Nanobody variants against the Nocardia head-to-tail stopper

The target was the head-to-tail stopper from Nocardia, or possibly one domain of it: MSVAVTRHRGGGFDDDGNPVPWVDTPLTAKTVAPGANPGNVDRGRNGQRVEKSVYFEPAVDLTGADELTIDNERYVIAVEQWPSPWSSRTATVALCSRGEG

The starting nanobody, numbered sequentially rather than by an antibody scheme, was: QVQLQESGGGLVQPGGSLRLSCAASGFISPASELSWVRQAPGEGREWVSSILPIFGLTYYADSVKGRFTIARDNVKNTLYLLMDSLKSDDTAVYYCARYDRASRELSWGQGTQVTVSS

Folding the sequences together gives this model.
């Protein structure tokens, strides 16, 4: 049920023009599903096709600037937060796409 | 729109079992939390159990854990609550609820009465 993923945070350059190194952090996803949510195909970053949806319960620290590795494949992500109405529980959902394009 | 209709309530003796059903019409999104919520006479509504459909993740209030089981039939678009070892304190109107956690929309059924009495 649980799936190991790696969060990659960093990249780009700081104000002095120096590259910001990527930092890798292990995360455990509750589940990974192929594609987007049913009925919402191709709803990734900038409308890119979503190849996988990664679900975290409880929520984790992720932003749209992070990237994930799942099964040795690296993805760019769009991030949603899904709060429960009955408790403080929130799920984090990463909509994973290839970054080509 | 999502419309919800409960059924399966009735009169049962303590220690008995009952299965509630909630037929849904309309689209249940992956962001949905499907829930059973009950209201005893003279009391506020009490959350009982939830399922997150895309993952099959289930949650229970402490008062029912180990006795109640929530389940969903995705093909029939039907939510179930299997209630075992029923107690008088379980007497309530049981409501089916659907909350879309992305859009924050909440829908309720009309409720079904469960009465546990010797």
């Amino acid at each position: 049920m649980s799936v190991a993923v790696t969060r990659h945070r960093g990249g780009g350059f700081d104000d002095d023009g120096n590259p910001v190194p990527w930092v890798d952090t292990p995360l455990t996803a509750k589940t990974v599903a192929p594609g987007a949510n049913p009925g919402n195909v191709d709803r990734g970053r900038n409308g890119q096709r979503v190849e996988k949806s990664v679900y975290f319960e409880p929520a984790v620290d992720l932003t749209g600037a992070d990237e994930l590795t799942i099964d040795n494949e690296r993805y760019v992500i769009a991030v949603e937060q899904w709060p429960s109405p009955w408790s403080s529980r929130t799920a984090t959902v990463a909509l994973c796409s290839r970054g080509e394009g | 729109q999502v419309q919800l209709q409960e059924s399966g309530g009735g009169l049962v003796q303590p220690g008995g079992s009952l299965r509630l059903s909630c037929a849904a019409s309309g689209f249940i999104s992956p962001a949905s939390e499907l829930s059973w919520v009950r209201q005893a006479p003279g009391e506020g509504r009490e959350w009982v159990s939830s399922i997150l459909p895309i993952f099959g993740l289930t949650y229970y209030a402490d008062s029912v854990k180990g006795r109640f089981t929530i389940a969903r039939d995705n093909v029939k678009n039907t939510l179930y609550l299997l209630m075992d070892s029923l107690k008088s304190d379980d007497t309530a109107v049981y409501y089916c609820a659907r909350y879309d956690r992305a859009s924050r929309e909440l829908s309720w059924g009309q409720g079904t009465q469960v009465t546990v009495s010797s």

Every structure and outcome here reflects a computed view of the interface, not a laboratory measurement.

The p.Ala97Asp variant seemed, in prediction, to bind less strongly than the starting design, which remained the incumbent. Ala97, at the base of CDR3, only grazed target Trp86. Aspartate pressed against that ring, while binder Ser35 lost its packing there and binder Pro30 lost contact with target Pro38. Burying a charge beside the indole was probably costly.

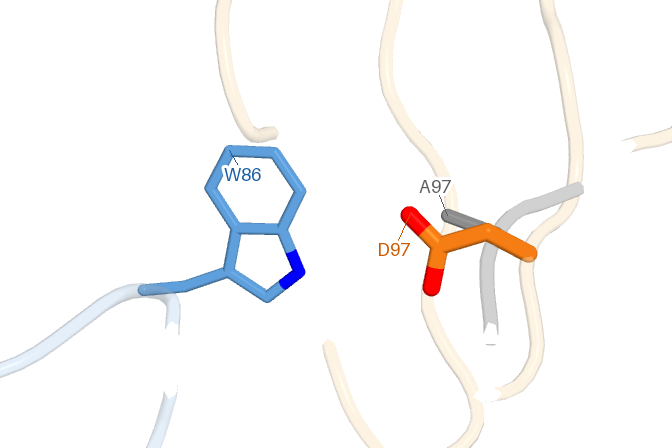
The p.Ala97Asp mutation beside target Trp86, with the old side chain gray, the new one orange and target residues blue. Here and below, any dashes link polar atoms that lie close in one sampled model; the discussion ignores those that don't recur across predictions.

The p.Glu33Thr mutation was predicted to be highly unfavorable for binding. In the incumbent, CDR1 Glu33 formed a salt bridge with target Arg89, hydrogen-bonded to target Ser84 and lay against target Trp86. The variant could not be placed reliably, but threonine was plausibly too short to reach those polar partners.

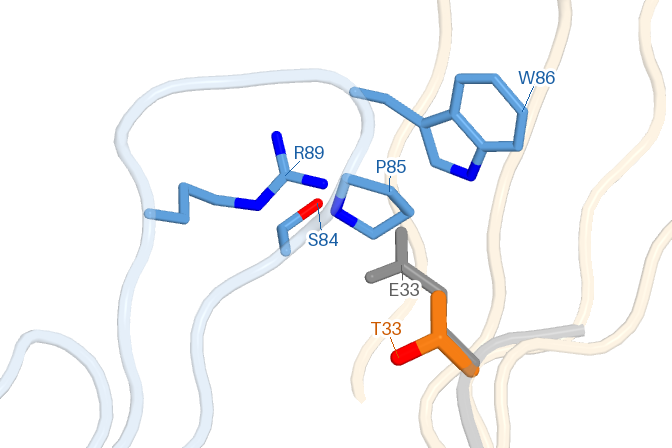
The p.Glu33Thr variant laid onto the earlier pose, with target Ser84, Pro85, Trp86 and Arg89.

The p.Ser35Arg mutation greatly weakened predicted binding. The small CDR1 serine had nestled against target Trp86 and hydrogen-bonded to it. No dependable pose emerged with arginine, which likely both removed that bond and crowded the space the tryptophan needed.

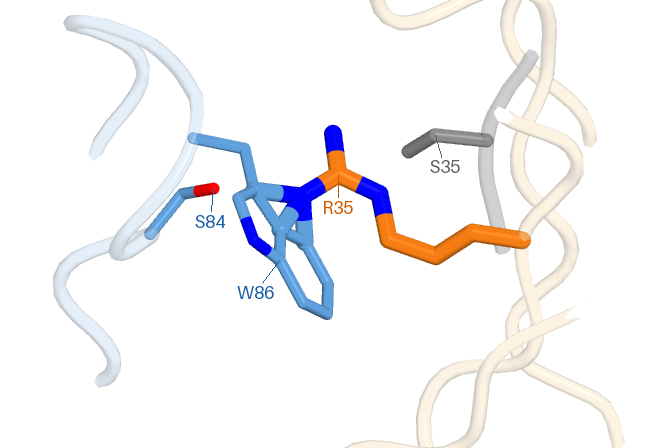
The p.Ser35Arg mutation with target Ser84 and Trp86.

For p.Ser50Leu, the prediction was much worse binding than the incumbent's. Ser50 in CDR2 had made only glancing contact with target Trp86, and the leucine variant's position on the target was uncertain. A branched, nonpolar side chain may have obstructed the tryptophan's site, since light contact does not imply spare room.

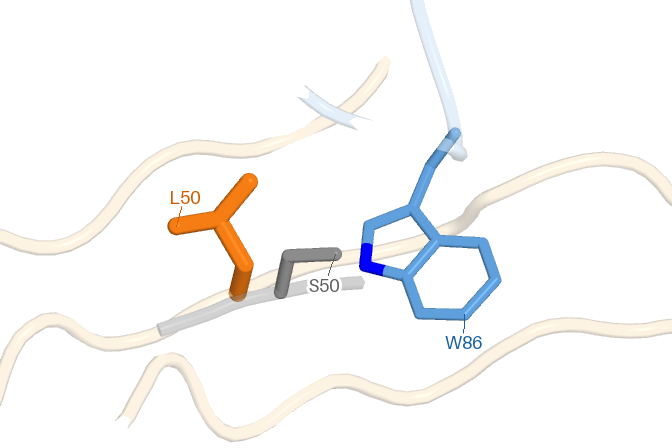
The p.Ser50Leu mutation beside target Trp86.

In this binder, p.Leu57Lys reduced predicted binding. The CDR2 leucine had rested against target Lys30 and Glu57, whereas lysine brought a positive charge close to that same Lys30. Repulsion probably outweighed the new contacts of binder Phe55 with target Glu57 and binder Arg101 with target Ser84.

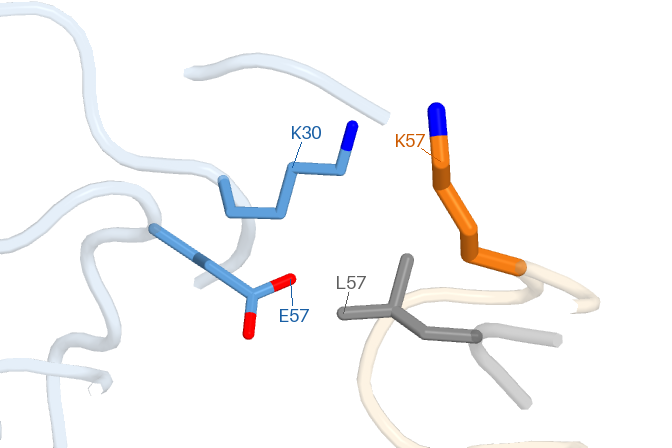
The p.Leu57Lys mutation with target Lys30 and Glu57.

The binder bearing p.Glu33Ala fell far below the incumbent in predicted binding and had no trustworthy pose. Alanine could supply neither the glutamate's salt bridge to target Arg89 nor its hydrogen bond to target Ser84. Like threonine, it suggested that this CDR1 position needed a longer polar side chain.

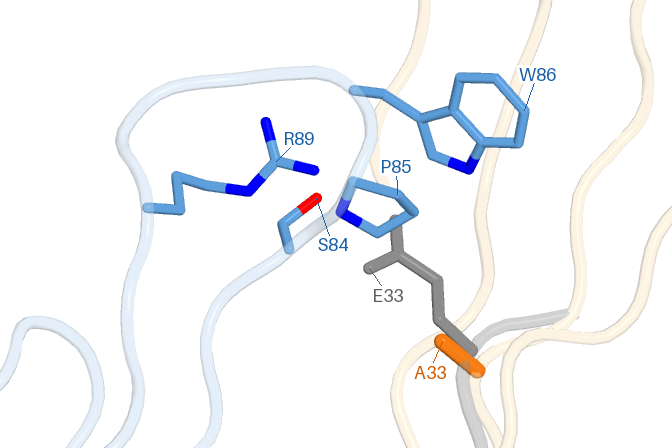
The p.Glu33Ala variant laid onto the earlier pose, with target Ser84, Pro85, Trp86 and Arg89.

The p.Leu57Ser variant appeared, as modelled, to bind about as strongly as the incumbent and was not kept. Serine gave up the leucine's packing against target Lys30 and Glu57 and merely brushed the lysine. Bulk at this CDR2 position thus seemed dispensable, which pointed to charge as the trouble with p.Leu57Lys.

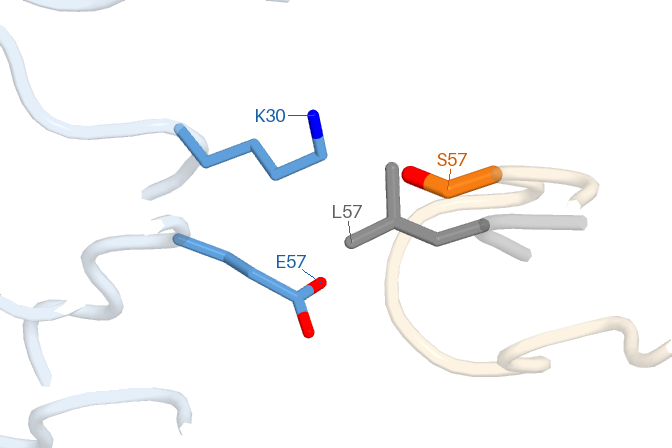
The p.Leu57Ser mutation with target Lys30 and Glu57.

The p.Ala102Arg mutation was favorable for predicted binding, and this variant became the incumbent. The CDR3 alanine had scarcely reached target Trp82. Arginine lay against that ring and formed a salt bridge with target Glu80. Its long stem and charged tip probably suited a surface where an aromatic residue adjoined an acidic one.

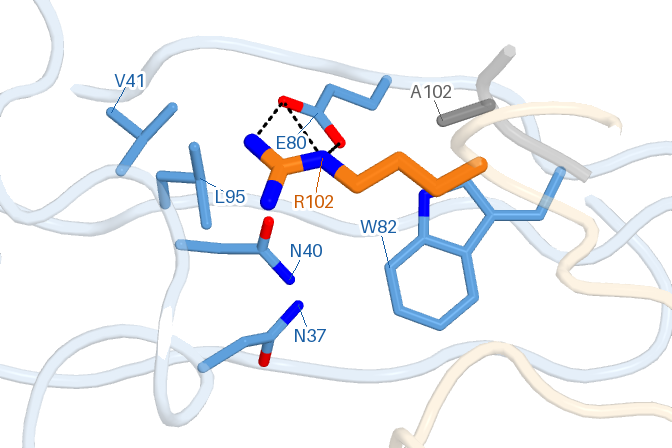
The p.Ala102Arg mutation with target Asn37, Asn40, Val41, Glu80, Trp82 and Leu95.

The p.Ile54Leu mutation left predicted binding essentially unchanged. Ile54 in CDR2 had no consistent partner on the target. Leucine reached target Tyr55, and binder Arg104 picked up contact with target Pro83. The extra packing from this conservative exchange apparently added little, and isoleucine stayed.

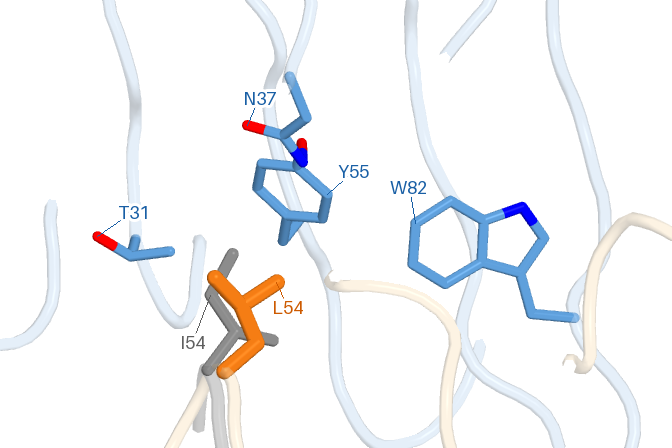
The p.Ile54Leu mutation with target Thr31, Asn37, Tyr55 and Trp82.

With p.Pro53Val, the prediction was better binding, and the mutation was carried forward alongside Arg102. Neither proline nor valine at this CDR2 position held a lasting target contact, so direct interactions did not explain the gain. Elsewhere, binder Leu52 and Ile54 came against target Trp82, and binder Arg101 gained a hydrogen bond to target Tyr55. Releasing proline's backbone constraint may have let the loop settle more closely.

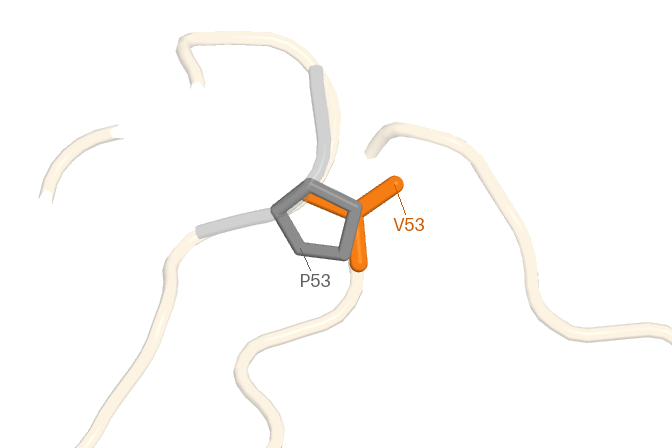
The p.Pro53Val mutation, with the old binder laid onto the new pose and no target residue near enough to draw.

On this background, p.Phe55Leu reduced predicted binding. The CDR2 phenylalanine had spread across the target's strands, touching Thr31, Ala33, Ser53, Val54, Tyr55, Trp82 and Val93. Leucine reached only target Lys30, Thr31 and Tyr55. Binder Leu52 and Ile54 also left target Trp82, and Ile54 replaced Leu52 against target Tyr55. A hydrogen bond from binder Glu33 to target Ser84 and a salt bridge from binder Arg101 to target Glu57 appeared, but seemingly could not make up for the broad aromatic contact. Phenylalanine was retained.

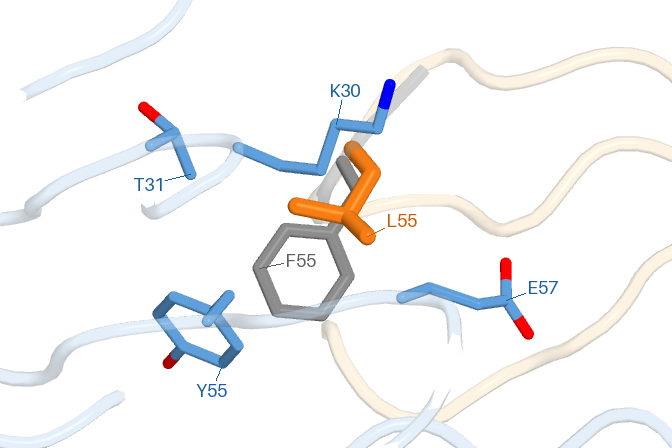
The p.Phe55Leu mutation, with the old binder laid onto the new pose, beside target Lys30, Thr31, Tyr55 and Glu57.

The binder bearing p.Arg101Phe outperformed the incumbent in prediction and replaced it. The CDR3 arginine had hydrogen-bonded to target Tyr55 and the backbone of target Trp82, while lying against Trp82 and Pro83. Phenylalanine kept only the packing against Trp82. Binder Leu52 and Ile54 lost contact with that tryptophan, as did binder Arg104 with target Pro83. These losses did not explain an improvement, although a rigid ring may have cost less to bury than a flexible, charged side chain.

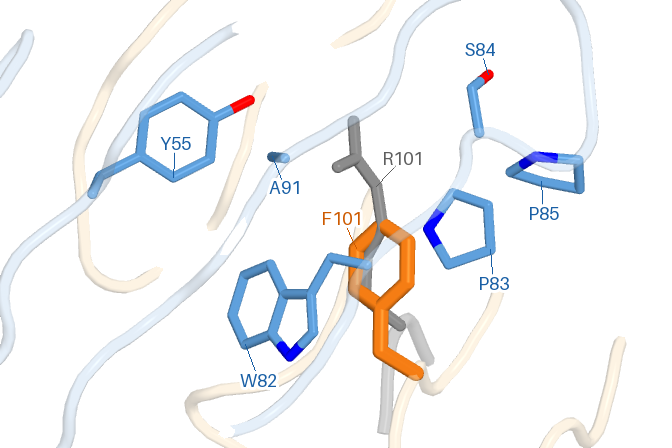
The p.Arg101Phe mutation with target Tyr55, Trp82, Pro83, Ser84, Pro85 and Ala91.

The p.Phe101His variant seemed to match the new incumbent in predicted binding and was not adopted. Histidine sat against target Trp82 just as phenylalanine had. This CDR3 position apparently accepted a smaller, more polar ring, suggesting that a flat, largely uncharged side chain mattered more than strong hydrophobicity.

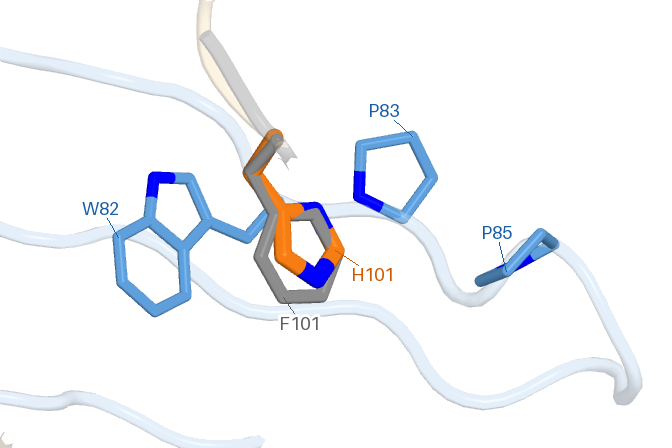
The p.Phe101His mutation with target Trp82, Pro83 and Pro85.

The p.Tyr99Trp mutation was neutral for predicted binding, so tyrosine stayed. Either CDR3 residue leaned on target Pro85. Aromatic faces commonly pair well with proline rings, and the larger indole found no additional partner, so tyrosine probably already covered the useful surface.

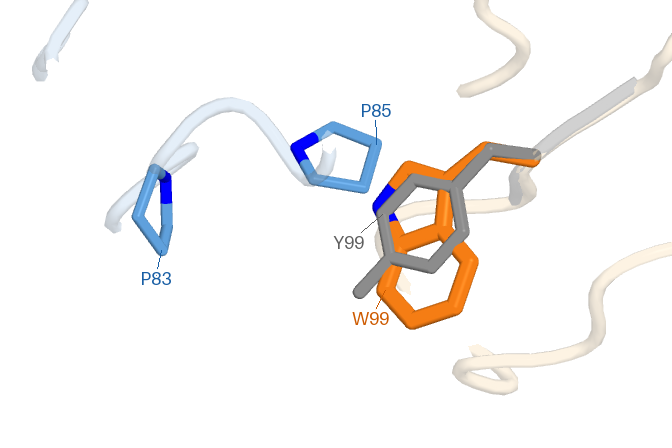
The p.Tyr99Trp mutation with target Pro83 and Pro85.

The p.Glu33Gln mutation left computed binding about where it was and was not carried forward. In this incumbent, Glu33 engaged the target through its salt bridge with Arg89, which glutamine replaced with a hydrogen bond. Set against threonine and alanine, albeit on an earlier background, this suggested that reach and a polar tip mattered more than negative charge.

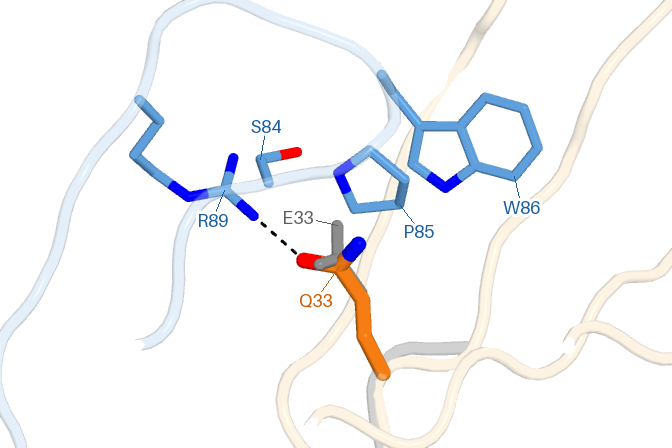
The p.Glu33Gln mutation with target Ser84, Pro85, Trp86 and Arg89.

For p.Arg104Gly, the prediction was much the same binding, and arginine was kept. This CDR3 residue had touched target Pro83 in some earlier designs but had no persistent contact in the incumbent. Glycine had none either, so there was presumably little to lose.

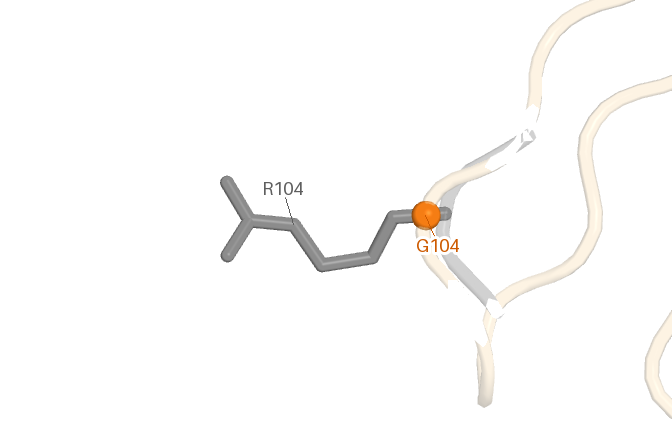
The p.Arg104Gly mutation, with no target residue near enough to draw.

In this binder, p.Leu57Glu did not appreciably alter predicted binding, and leucine remained. The CDR2 leucine lay against target Lys30, Thr31 and Tyr55. Glutamate kept the packing with Lys30 and Tyr55, formed a salt bridge with Lys30 and hydrogen-bonded to Thr31. The cost of stripping water from the carboxylate may have cancelled the benefit of those bonds.

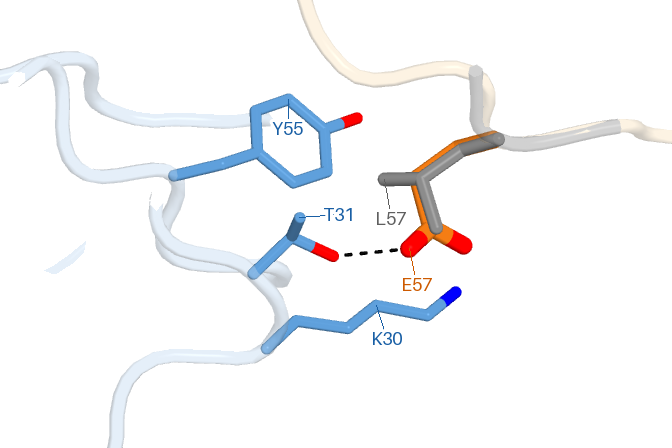
The p.Leu57Glu mutation with target Lys30, Thr31 and Tyr55.

The binder bearing p.Phe27Met was predicted to perform like the incumbent and did not replace it. Phe27 in CDR1 rested against target Asn40, whereas methionine made no sustained contact. That interaction with a target loop therefore appeared to contribute little.

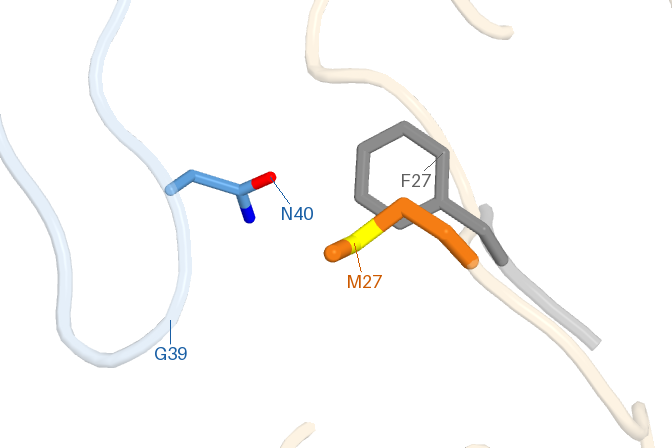
The p.Phe27Met mutation with target Gly39 and Asn40.

The best design overall carried p.Pro53Val/p.Arg101Phe/p.Ala102Arg. It ranked far above the starting design in predicted binding, and its interface was modelled with confidence. Its sequence was: QVQLQESGGGLVQPGGSLRLSCAASGFISPASELSWVRQAPGEGREWVSSILVIFGLTYYADSVKGRFTIARDNVKNTLYLLMDSLKSDDTAVYYCARYDFRSRELSWGQGTQVTVSS

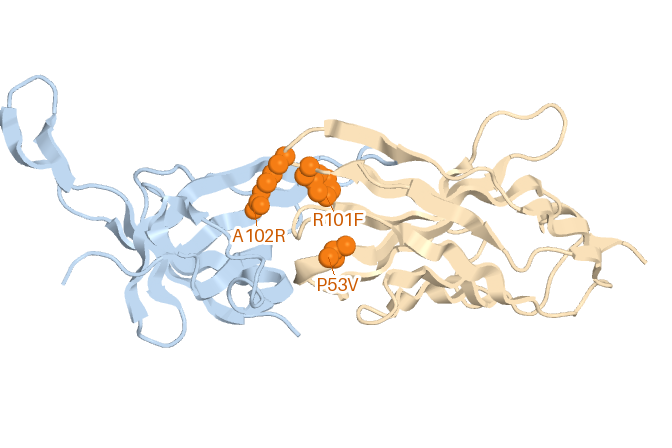
The whole final complex, with the target pale blue, the binder pale orange and side chains that differ from the start as orange spheres.

The predictions favored a binder that cradled target Trp86 in a snug, uncharged pocket, lined by binder Ser35, Val37, Trp47, Ala97, Leu106 and Trp108. Small residues at binder positions 35, 50 and 97 fared better than the bulkier or charged replacements tried. The large hydrophobic members of the lining were never varied, so their role rested on modelled contacts alone. Beside the pocket, binder position 33 called for a long polar side chain, glutamate or glutamine, able to reach target Arg89.

Across the target's strands, the predictions favored a broad aromatic side chain at binder position 55, a ring at 101 against target Trp82, and arginine at 102, which in the final design formed salt bridges with target Asp42 and Glu80. Valine was preferred to proline at binder position 53, probably through loop shape, and either tyrosine or tryptophan served at 99 against target Pro85. Binder positions 27, 54 and 104 tolerated the changes tried, and 57 accepted leucine, serine or glutamate. The choices to avoid, as predicted, were bulk or charge in the pocket for target Trp86, a short side chain at binder position 33, loss of the ring at 55, and a positive charge at 57 facing target Lys30.